Shaping a nanobody against ribonuclease P protein component 1

The surface this nanobody covers on ribonuclease P protein component 1 is made mostly of beta strands and their neighbouring loops. It offers a hydrophobic patch of isoleucine and valine, some exposed backbone, and a border of charged side chains, mostly acidic.

Target sequence: MSITPENLVRHELIGLRVEIKKSTNSSQVGLKGVVIDESYKTLKIEVKFGEKTIPKENVIFIFTIPNGTKVQVNGKVLLGRPEDRVKKKLARW

Starting nanobody: QWQLVESGGGLVQAGGSLRLSCTASGFPSIPNLMGWYRQTAGNEREWVAFINIYGYPSYADSVKGRFTISRDNAKNTVYLQMNSLKPEDTAVYYCAALSKSEGRGLHWGQGTPVTVSS

Computed backbone of the complex, before any changes:
């Protein structure tokens, strides 16, 4: 299934390029990287050197989807286990 | 036990091309993410490219437009096509994989050296 701005919040996030646009933790703003893991409340992002664990709830993310479109997402809408968000993709693991 | 086996490294002239391959085996399921890092002597490993299980690629700014990552899920293999190579691309290239079933974090291969001569 092709990823779109409309289905992004119900799509697998691992592997997408991401940037932190806003955060209650100002040191996180401007971090760029690739999502390498996801939990109920966090995203783990591989940055240039190392990894950072970012809370979903207090962050505005910008994701880049494969066609190059940048999508701004309030992290609150991403709360939940990845398998619960990506219902159609959980059938075979 | 899991294994990541890289191949395709070597010596190439600037402006040339190389294609790296990495085959994953021994993982209970297809890795959710596969990709490449590189490391020069005295420096930390640098992310180069990732591709997820759906085939969505991501690239570091330094290689965007020159490198192309792809994967063949049936063969559990990821490829890195490196074009327009520069001496600055000289490094040991490491395959990396993410699999939930093998714990947390990225799993690493042994590395394949790439030398780009001027």
């Amino acid at each position: 299934m092709s990823i779109t701005p409309e289905n992004l919040v119900r799509h697998e996030l691992i592997g997408l390029r991401v940037e932190i646009k806003k955060s209650t933790n100002s040191s996180q703003v401007g971090l760029k990287g690739v999502v390498i893991d996801e939990s109920y409340k966090t995203l783990k992002i591989e940055v240039k050197f190392g990894e950072k664990t970012i809370p979903k709830e207090n962050v505005i993310f910008i994701f880049t989807i494969p066609n190059g479109t940048k999508v701004q997402v309030n992290g609150k809408v991403l709360l939940g286990r990845p398998e619960d968000r990506v219902k159609k993709k959980l059938a075979r693991w | 036990q899991w294994q990541l086996v890289e191949s395709g490294g070597g010596l190439v002239q600037a402006g040339g091309s190389l294609r790296l391959s990495c085959t994953a085996s021994g993982f209970p399921s297809i890795p959710n993410l596969m990709g490449w890092y590189r490391q020069t002597a005295g420096n930390e490993r640098e992310w180069v490219a990732f591709i997820n299980i759906y085939g969505y690629p991501s690239y570091a700014d330094s290689v965007k437009g020159r490198f192309t990552i792809s994967r063949d899920n049936a063969k559990n293999t990821v490829y890195l096509q490196m074009n327009s190579l520069k001496p600055e691309d000289t490094a040991v290239y490491y395959c990396a994989a993410l699999s939930k079933s093998e714990g947390r974090g990225l799993h690493w291969g042994q590395g394949t050296p790439v030398t780009v001569s001027s």

Numbering runs sequentially along each chain, with no antibody scheme. At the start, binder Leu33, Trp47, Phe50 and Leu98 cover target Ile14, Val34 and Ile36, while CDR2 hydrogen-bonds to the target's backbone. All structures and binding effects here are model predictions, and experiments might show something different. Each round modifies the baseline, the best design so far.

Round 1. Which binds more tightly, the baseline or a variant with Leu33Ile, Tyr56Arg and Leu106Ile?

Result: The baseline is predicted to, and it stays. Its Leu33 rests on target Ile14 and Ile36, its Tyr56 lies against target Ile3, His11 and Pro66 while hydrogen-bonding to nearby backbone, and its Leu106 has no steady contact. The variant cannot be placed reliably, and no single substitution can be blamed.

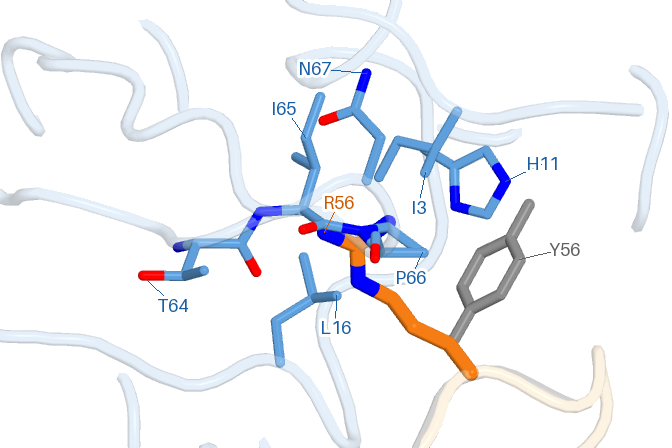
Tyr56Arg is overlaid on the baseline pose near target Ile3, His11 and Pro66, with the old side chain gray, the new one orange and target residues blue. Here and below, any dashes link polar atoms that lie close in one sampled model; some don't hold up in repeat predictions, and the text doesn't count them.

Round 2. Would ordering Leu33Thr, Tyr56Arg and Leu106Asn give you a better binder?

Result: No, a worse one is predicted, again with an uncertain pose. Both rounds replace the aromatic ring of binder Tyr56 with a flexible, charged chain, which makes that substitution a suspect without isolating it.

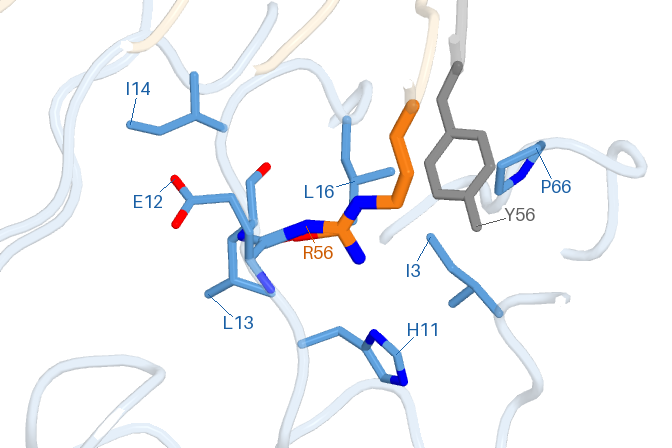
Tyr56Arg is shown with target Ile3, His11, Leu16 and Pro66.

Round 3. Does Asn32Ile weaken the interaction?

Result: No, the modelled interaction tightens, and this becomes the baseline. In CDR1, Asn32 has no steady partner, whereas isoleucine packs against target Glu12 and Ile14, plausibly extending the hydrophobic cover. Elsewhere, binder Arg104 gains a salt bridge to target Asp37, binder Glu46 meets target Phe49, and binder Tyr54 loses contact with target His11.

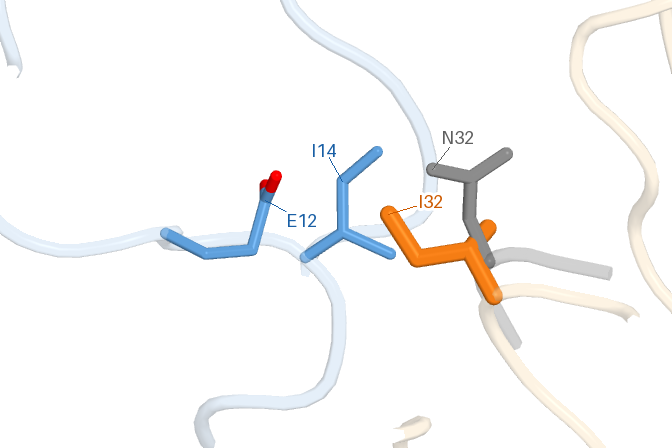
Asn32Ile is shown with target Glu12 and Ile14.

Round 4. Would you expect Leu98Lys to loosen the binder's hold?

Result: No, the predicted hold is about the same, so the baseline stays. Like leucine, lysine at this CDR3 position touches target Ile36, and it adds packing and a salt bridge with target Asp37. Binder Arg104 loses its own bridge to that aspartate, so one charge pair may simply replace another.

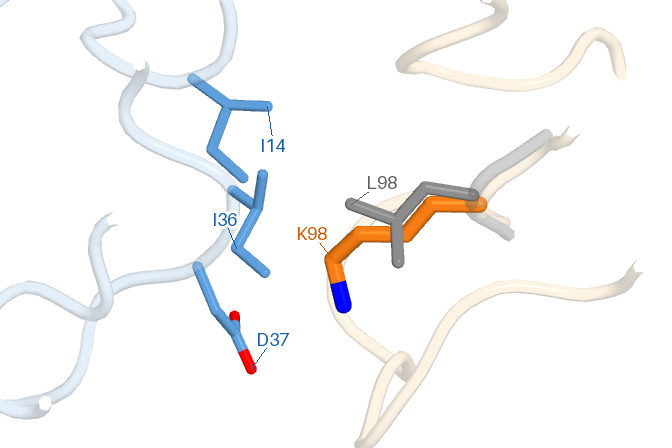
Leu98Lys is shown with target Ile14, Ile36 and Asp37.

Round 5. Do Phe50Ile, Ser58Gln and Lys100Arg together impair binding?

Result: Yes, predicted binding is impaired, and the set is dropped. In the baseline, binder Phe50 covers target Val34, binder Ser58 hydrogen-bonds to the backbone of target Gly15 and Arg17, and binder Lys100 pairs with target Glu12. Without a dependable structure for the variant, it is unclear which of these suffers.

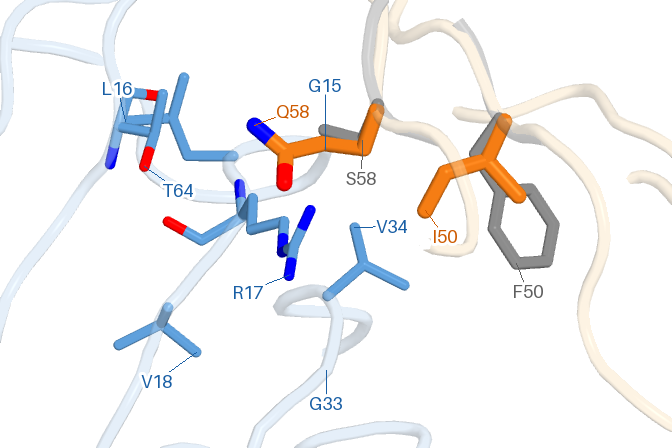
Ser58Gln and Phe50Ile are overlaid on the baseline pose near target Gly15, Arg17 and Val34.

Round 6. Compare Asn52Tyr with the baseline: which binds more tightly?

Result: The baseline does, by prediction. Its Asn52, in CDR2, hydrogen-bonds to the backbone of target Ile14. The variant's pose is unresolved, but a long aromatic side chain probably cannot reproduce the geometry of that small amide.

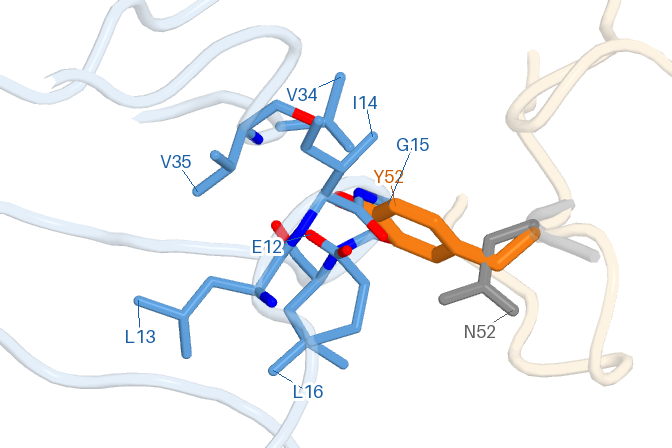
Asn52Tyr is overlaid on the baseline pose near target Ile14, Gly15 and Val34.

Round 7. Would ordering Asn52Ile give you a better binder?

Result: No, a far worse one is predicted, with no trustworthy pose. Isoleucine is close to asparagine in size, but its side chain cannot hydrogen-bond to the backbone of target Ile14. This suggests that the position needs a well-placed polar group as well as a good fit.

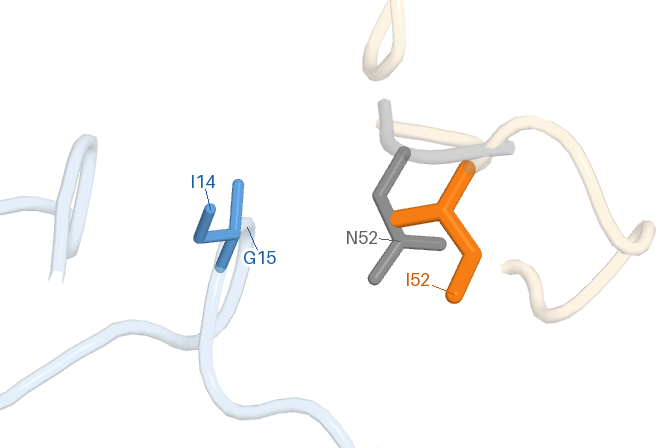
Asn52Ile is shown with target Ile14 and Gly15.

Round 8. Does Tyr56Asn weaken the interaction?

Result: Yes, it weakens the computed interaction and is discarded. Binder Tyr56 currently packs against target Ile3, His11, Leu16 and Pro66 and hydrogen-bonds to the backbone of target Met1. The variant's placement is uncertain, but asparagine is probably too small and polar to cover this largely nonpolar area.

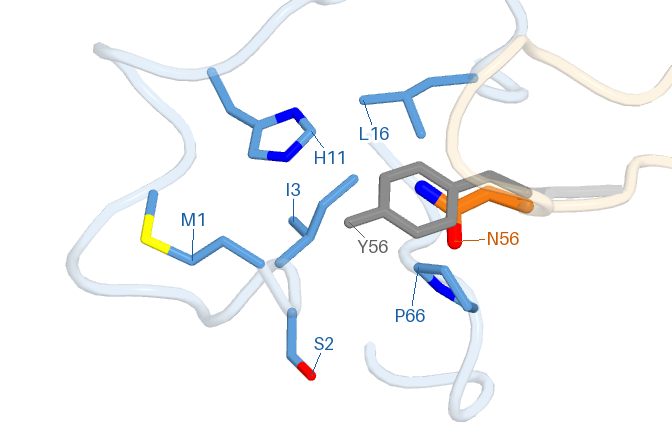
Tyr56Asn is shown with target Met1, Ile3, His11, Leu16 and Pro66.

Round 9. Would you expect Tyr59Asn to loosen the hold?

Result: No, the modelled hold is essentially unchanged, and the baseline keeps tyrosine. Either residue at this CDR2 position hydrogen-bonds to target Arg17 through its own backbone, which likely explains why the side chain matters little.

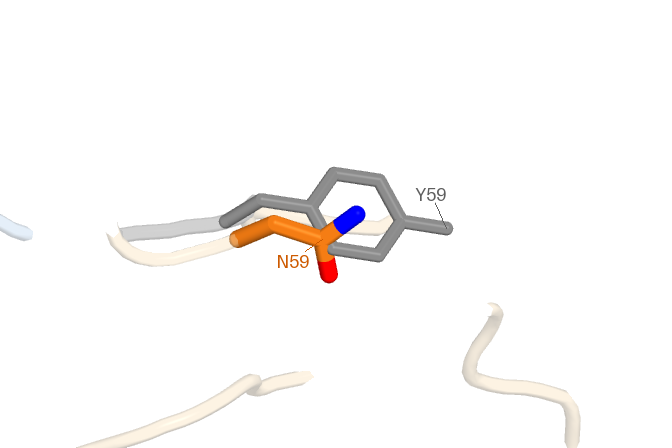
Tyr59Asn is shown with no target residue close enough to draw.

Round 10. Does Arg104Phe impair binding?

Result: Yes, predicted binding is severely impaired, so arginine stays. In CDR3, Arg104 forms a salt bridge with target Asp37, which phenylalanine cannot do. An uncharged ring may suit this acidic edge poorly, although no reliable pose shows what happens.

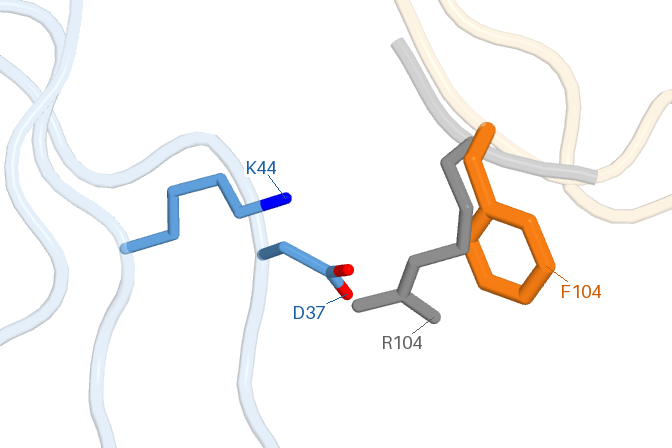
Arg104Phe is overlaid on the baseline pose near target Asp37 and Lys44.

Round 11. Which binds more tightly, Asn52Trp or the baseline?

Result: The baseline, by a large predicted margin. The variant cannot be positioned with confidence. Tryptophan, like tyrosine and isoleucine, removes the compact amide that bonds to the backbone of target Ile14, a likely common cause of these losses.

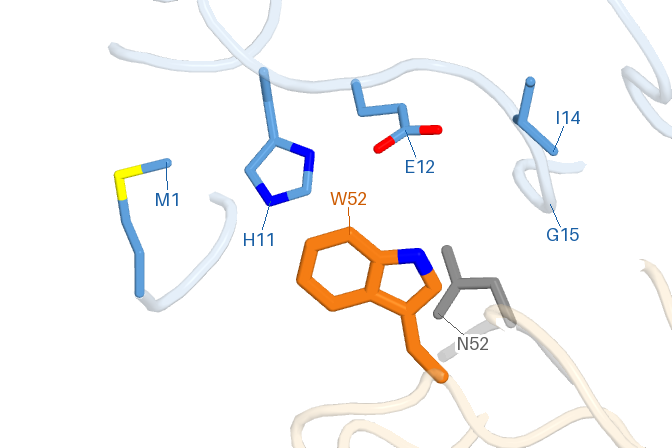
Asn52Trp is shown with target His11, Glu12, Ile14 and Gly15.

Round 12. Would ordering Phe50Trp, Ser58Ile and Lys100Asn give you a better binder?

Result: No, the prediction is a far worse binder, with an unsettled pose. The substitutions enlarge the ring over target Val34, remove a hydroxyl near target Gly15 and Arg17, and remove the charge paired with target Glu12. Any of these could contribute.

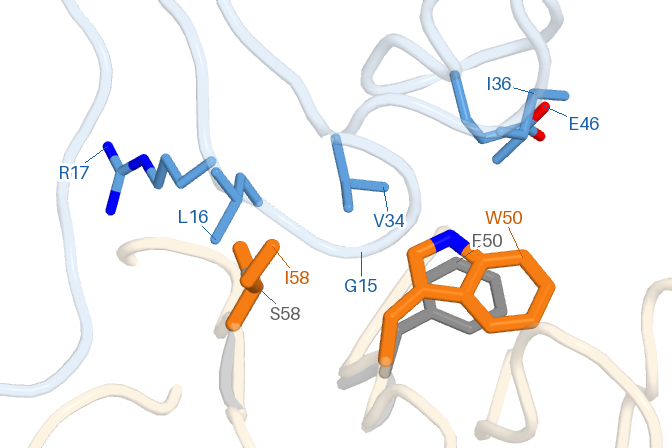
Ser58Ile and Phe50Trp are overlaid on the baseline pose near target Gly15, Arg17, Val34 and Ile36.

Round 13. Do Phe50Lys, Ser58Thr and Arg104Tyr weaken the interaction?

Result: Yes, the modelled interaction weakens, and the baseline stands. Threonine retains a hydroxyl, but lysine brings charge to a position facing hydrophobic target Val34, and tyrosine cannot form a salt bridge with target Asp37. The new contacts are uncertain, and the effects cannot be separated.

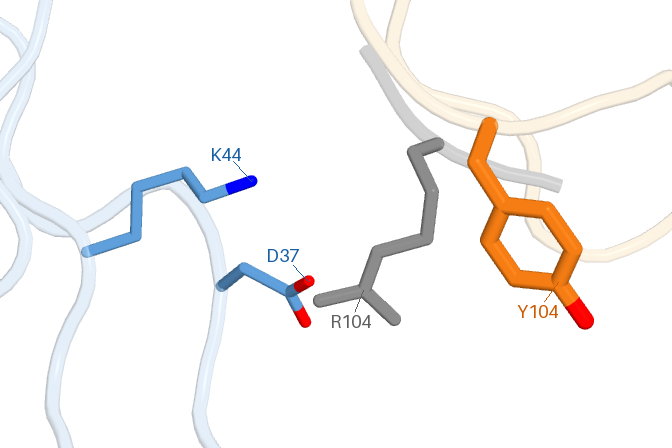
Arg104Tyr is overlaid on the baseline pose near target Asp37 and Lys44.

Round 14. Would you expect Leu106Met to loosen the hold?

Result: No, it tightens the predicted hold and is carried forward. In CDR3, Leu106 only grazes target Glu46, while methionine settles against target Ile36. Its longer, unbranched chain probably reaches the hydrophobic patch more easily.

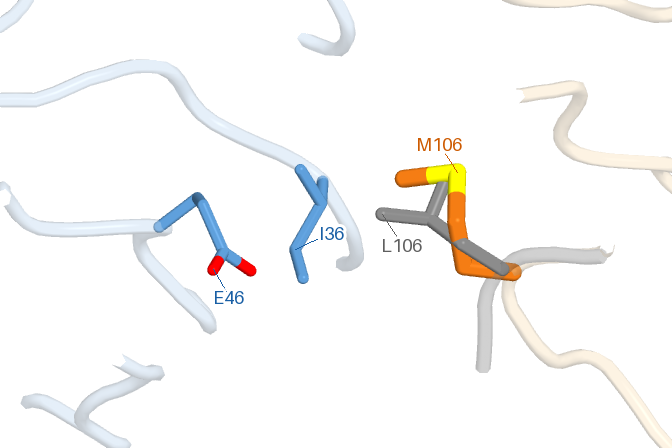
Leu106Met is shown with target Ile36 and Glu46.

Round 15. Do Ile53Leu, Leu98Lys and Gly105Arg impair binding?

Result: No, computed binding stays about level, and the set is not adopted. Binder positions 53 and 105 have no lasting contact before or after. Binder Lys98 keeps target Ile36 and gains a salt bridge to target Asp37, but gives up leucine's contact with target Ile14. Binder Leu33 also picks up target Ile36. The gains and losses may cancel.

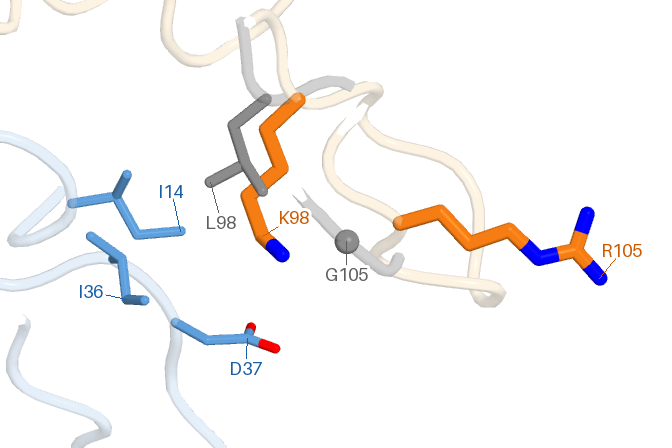
Leu98Lys and Gly105Arg are shown with target Ile14, Ile36 and Asp37.

Round 16. Compare Arg104Tyr with the baseline: which binds more tightly?

Result: The baseline is predicted to. Binder Arg104 has no steady contact in the current model, whereas tyrosine packs against and hydrogen-bonds to target Asp37, so the contacts do not explain the loss. A longer-range benefit from positive charge would fit both this result and Arg104Phe, but that is conjecture.

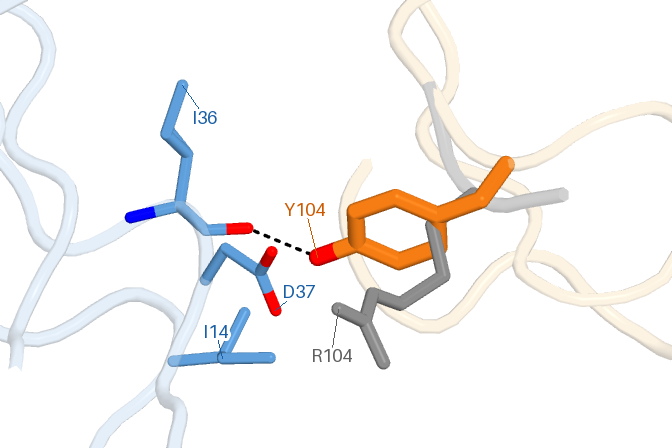
Arg104Tyr is shown with target Ile14, Ile36 and Asp37.

Round 17. Would ordering Ser58Asn, Leu98Lys and Glu102Tyr give you a better binder?

Result: Yes, a better binder is predicted, and all three enter the baseline. Binder Asn58 keeps serine's bond to the backbone of target Gly15, hydrogen-bonds to target Arg17, and packs against that arginine and target Val34. Binder Lys98 bridges to target Asp37 while retaining target Ile14 and Ile36.

In CDR3, where Glu102 has no steady partner, tyrosine hydrogen-bonds to target Glu12 and lies against target Glu12, Ile14, Pro82 and Glu83. A neutral ring plausibly suits these acidic neighbours better than another carboxylate. Binder Leu33 and Phe50 also gain packing, while binder Trp47 loses target Gly33. This round alone cannot divide the credit.

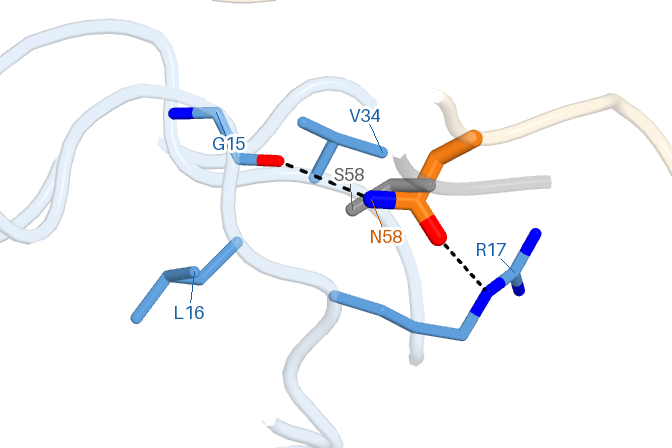
Ser58Asn is shown with target Gly15, Leu16, Arg17 and Val34.

Round 18. Does Tyr102Ser weaken the interaction?

Result: Yes, the predicted interaction weakens, so tyrosine stays. Serine keeps none of the contacts with target Glu12, Ile14, Pro82 and Glu83. Both side chains are neutral and carry a hydroxyl, so the reach and surface of the ring appear to be what count.

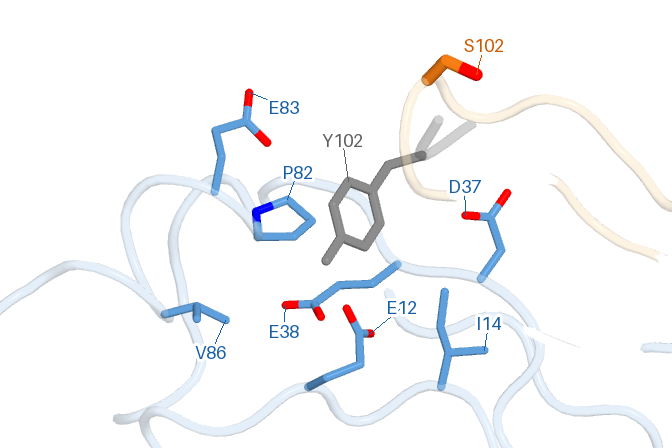
Tyr102Ser is shown with target Glu12, Ile14, Pro82 and Glu83.

Round 19. Would you expect Ile53Leu, Lys100Arg and Gly105Asn to loosen the hold?

Result: No, the computed hold is about the same, and the baseline is retained. None of these binder positions steadily touches the target before or after. Binder Tyr102 gains contact with target Glu38, and binder Met106 with target Ile36, without evident benefit.

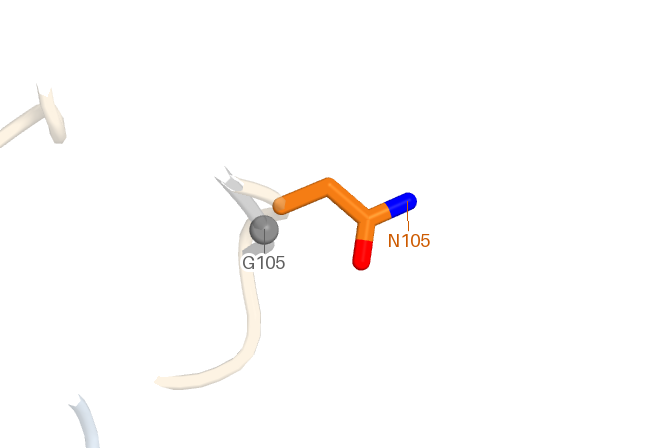
Gly105Asn is shown with no target residue close enough to draw.

The best design overall comes from round 17 and carries Asn32Ile, Ser58Asn, Leu98Lys, Glu102Tyr and Leu106Met. It is predicted to bind far better than the starting nanobody, with moderate confidence in the modelled interface.

Final nanobody: QWQLVESGGGLVQAGGSLRLSCTASGFPSIPILMGWYRQTAGNEREWVAFINIYGYPNYADSVKGRFTISRDNAKNTVYLQMNSLKPEDTAVYYCAAKSKSYGRGMHWGQGTPVTVSS

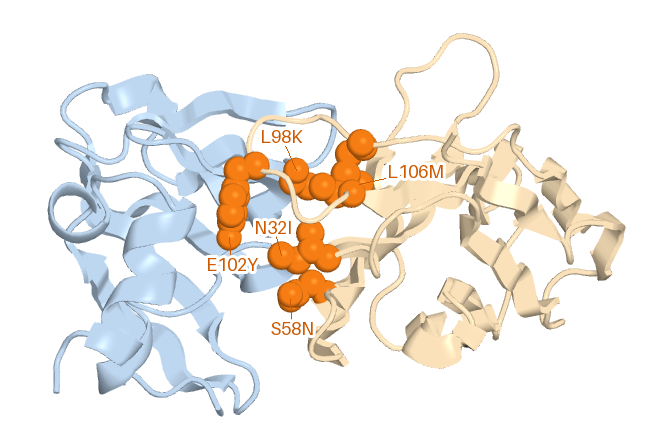
The final complex shows the target in pale blue and the binder in pale orange, with side chains that differ from the start as orange spheres.

Against this target, the predictions favor nonpolar cover over target Ile14, Val34 and Ile36, supplied by binder Ile32, Leu33, Trp47 and Phe50. They also favor methionine at binder position 106, although its contact with target Ile36 comes and goes. Around that centre they favor tyrosines: binder Tyr56 against target Ile3 and Pro66, and binder Tyr102 reaching target Glu12, Pro82 and Glu83.

Among polar contacts, the clearest preference is for binder Asn52, bonded to the backbone of target Ile14. Binder Arg104 is preferred to either aromatic replacement, though in the final model it bonds to target Asp37 through its backbone. Binder Asn58 and Lys98 complement target Arg17 and Asp37, respectively, but neither is shown to help alone. Binder position 59 tolerates asparagine, and the sets that alter positions 53 and 105 make little difference.

The predictions argue against bulky or hydrophobic residues at binder position 52, small polar replacements for the rings at 56 and 102, and aromatic residues at 104. Every set that replaces binder Leu33 or Phe50 also fares worse, so keeping both is the cautious choice.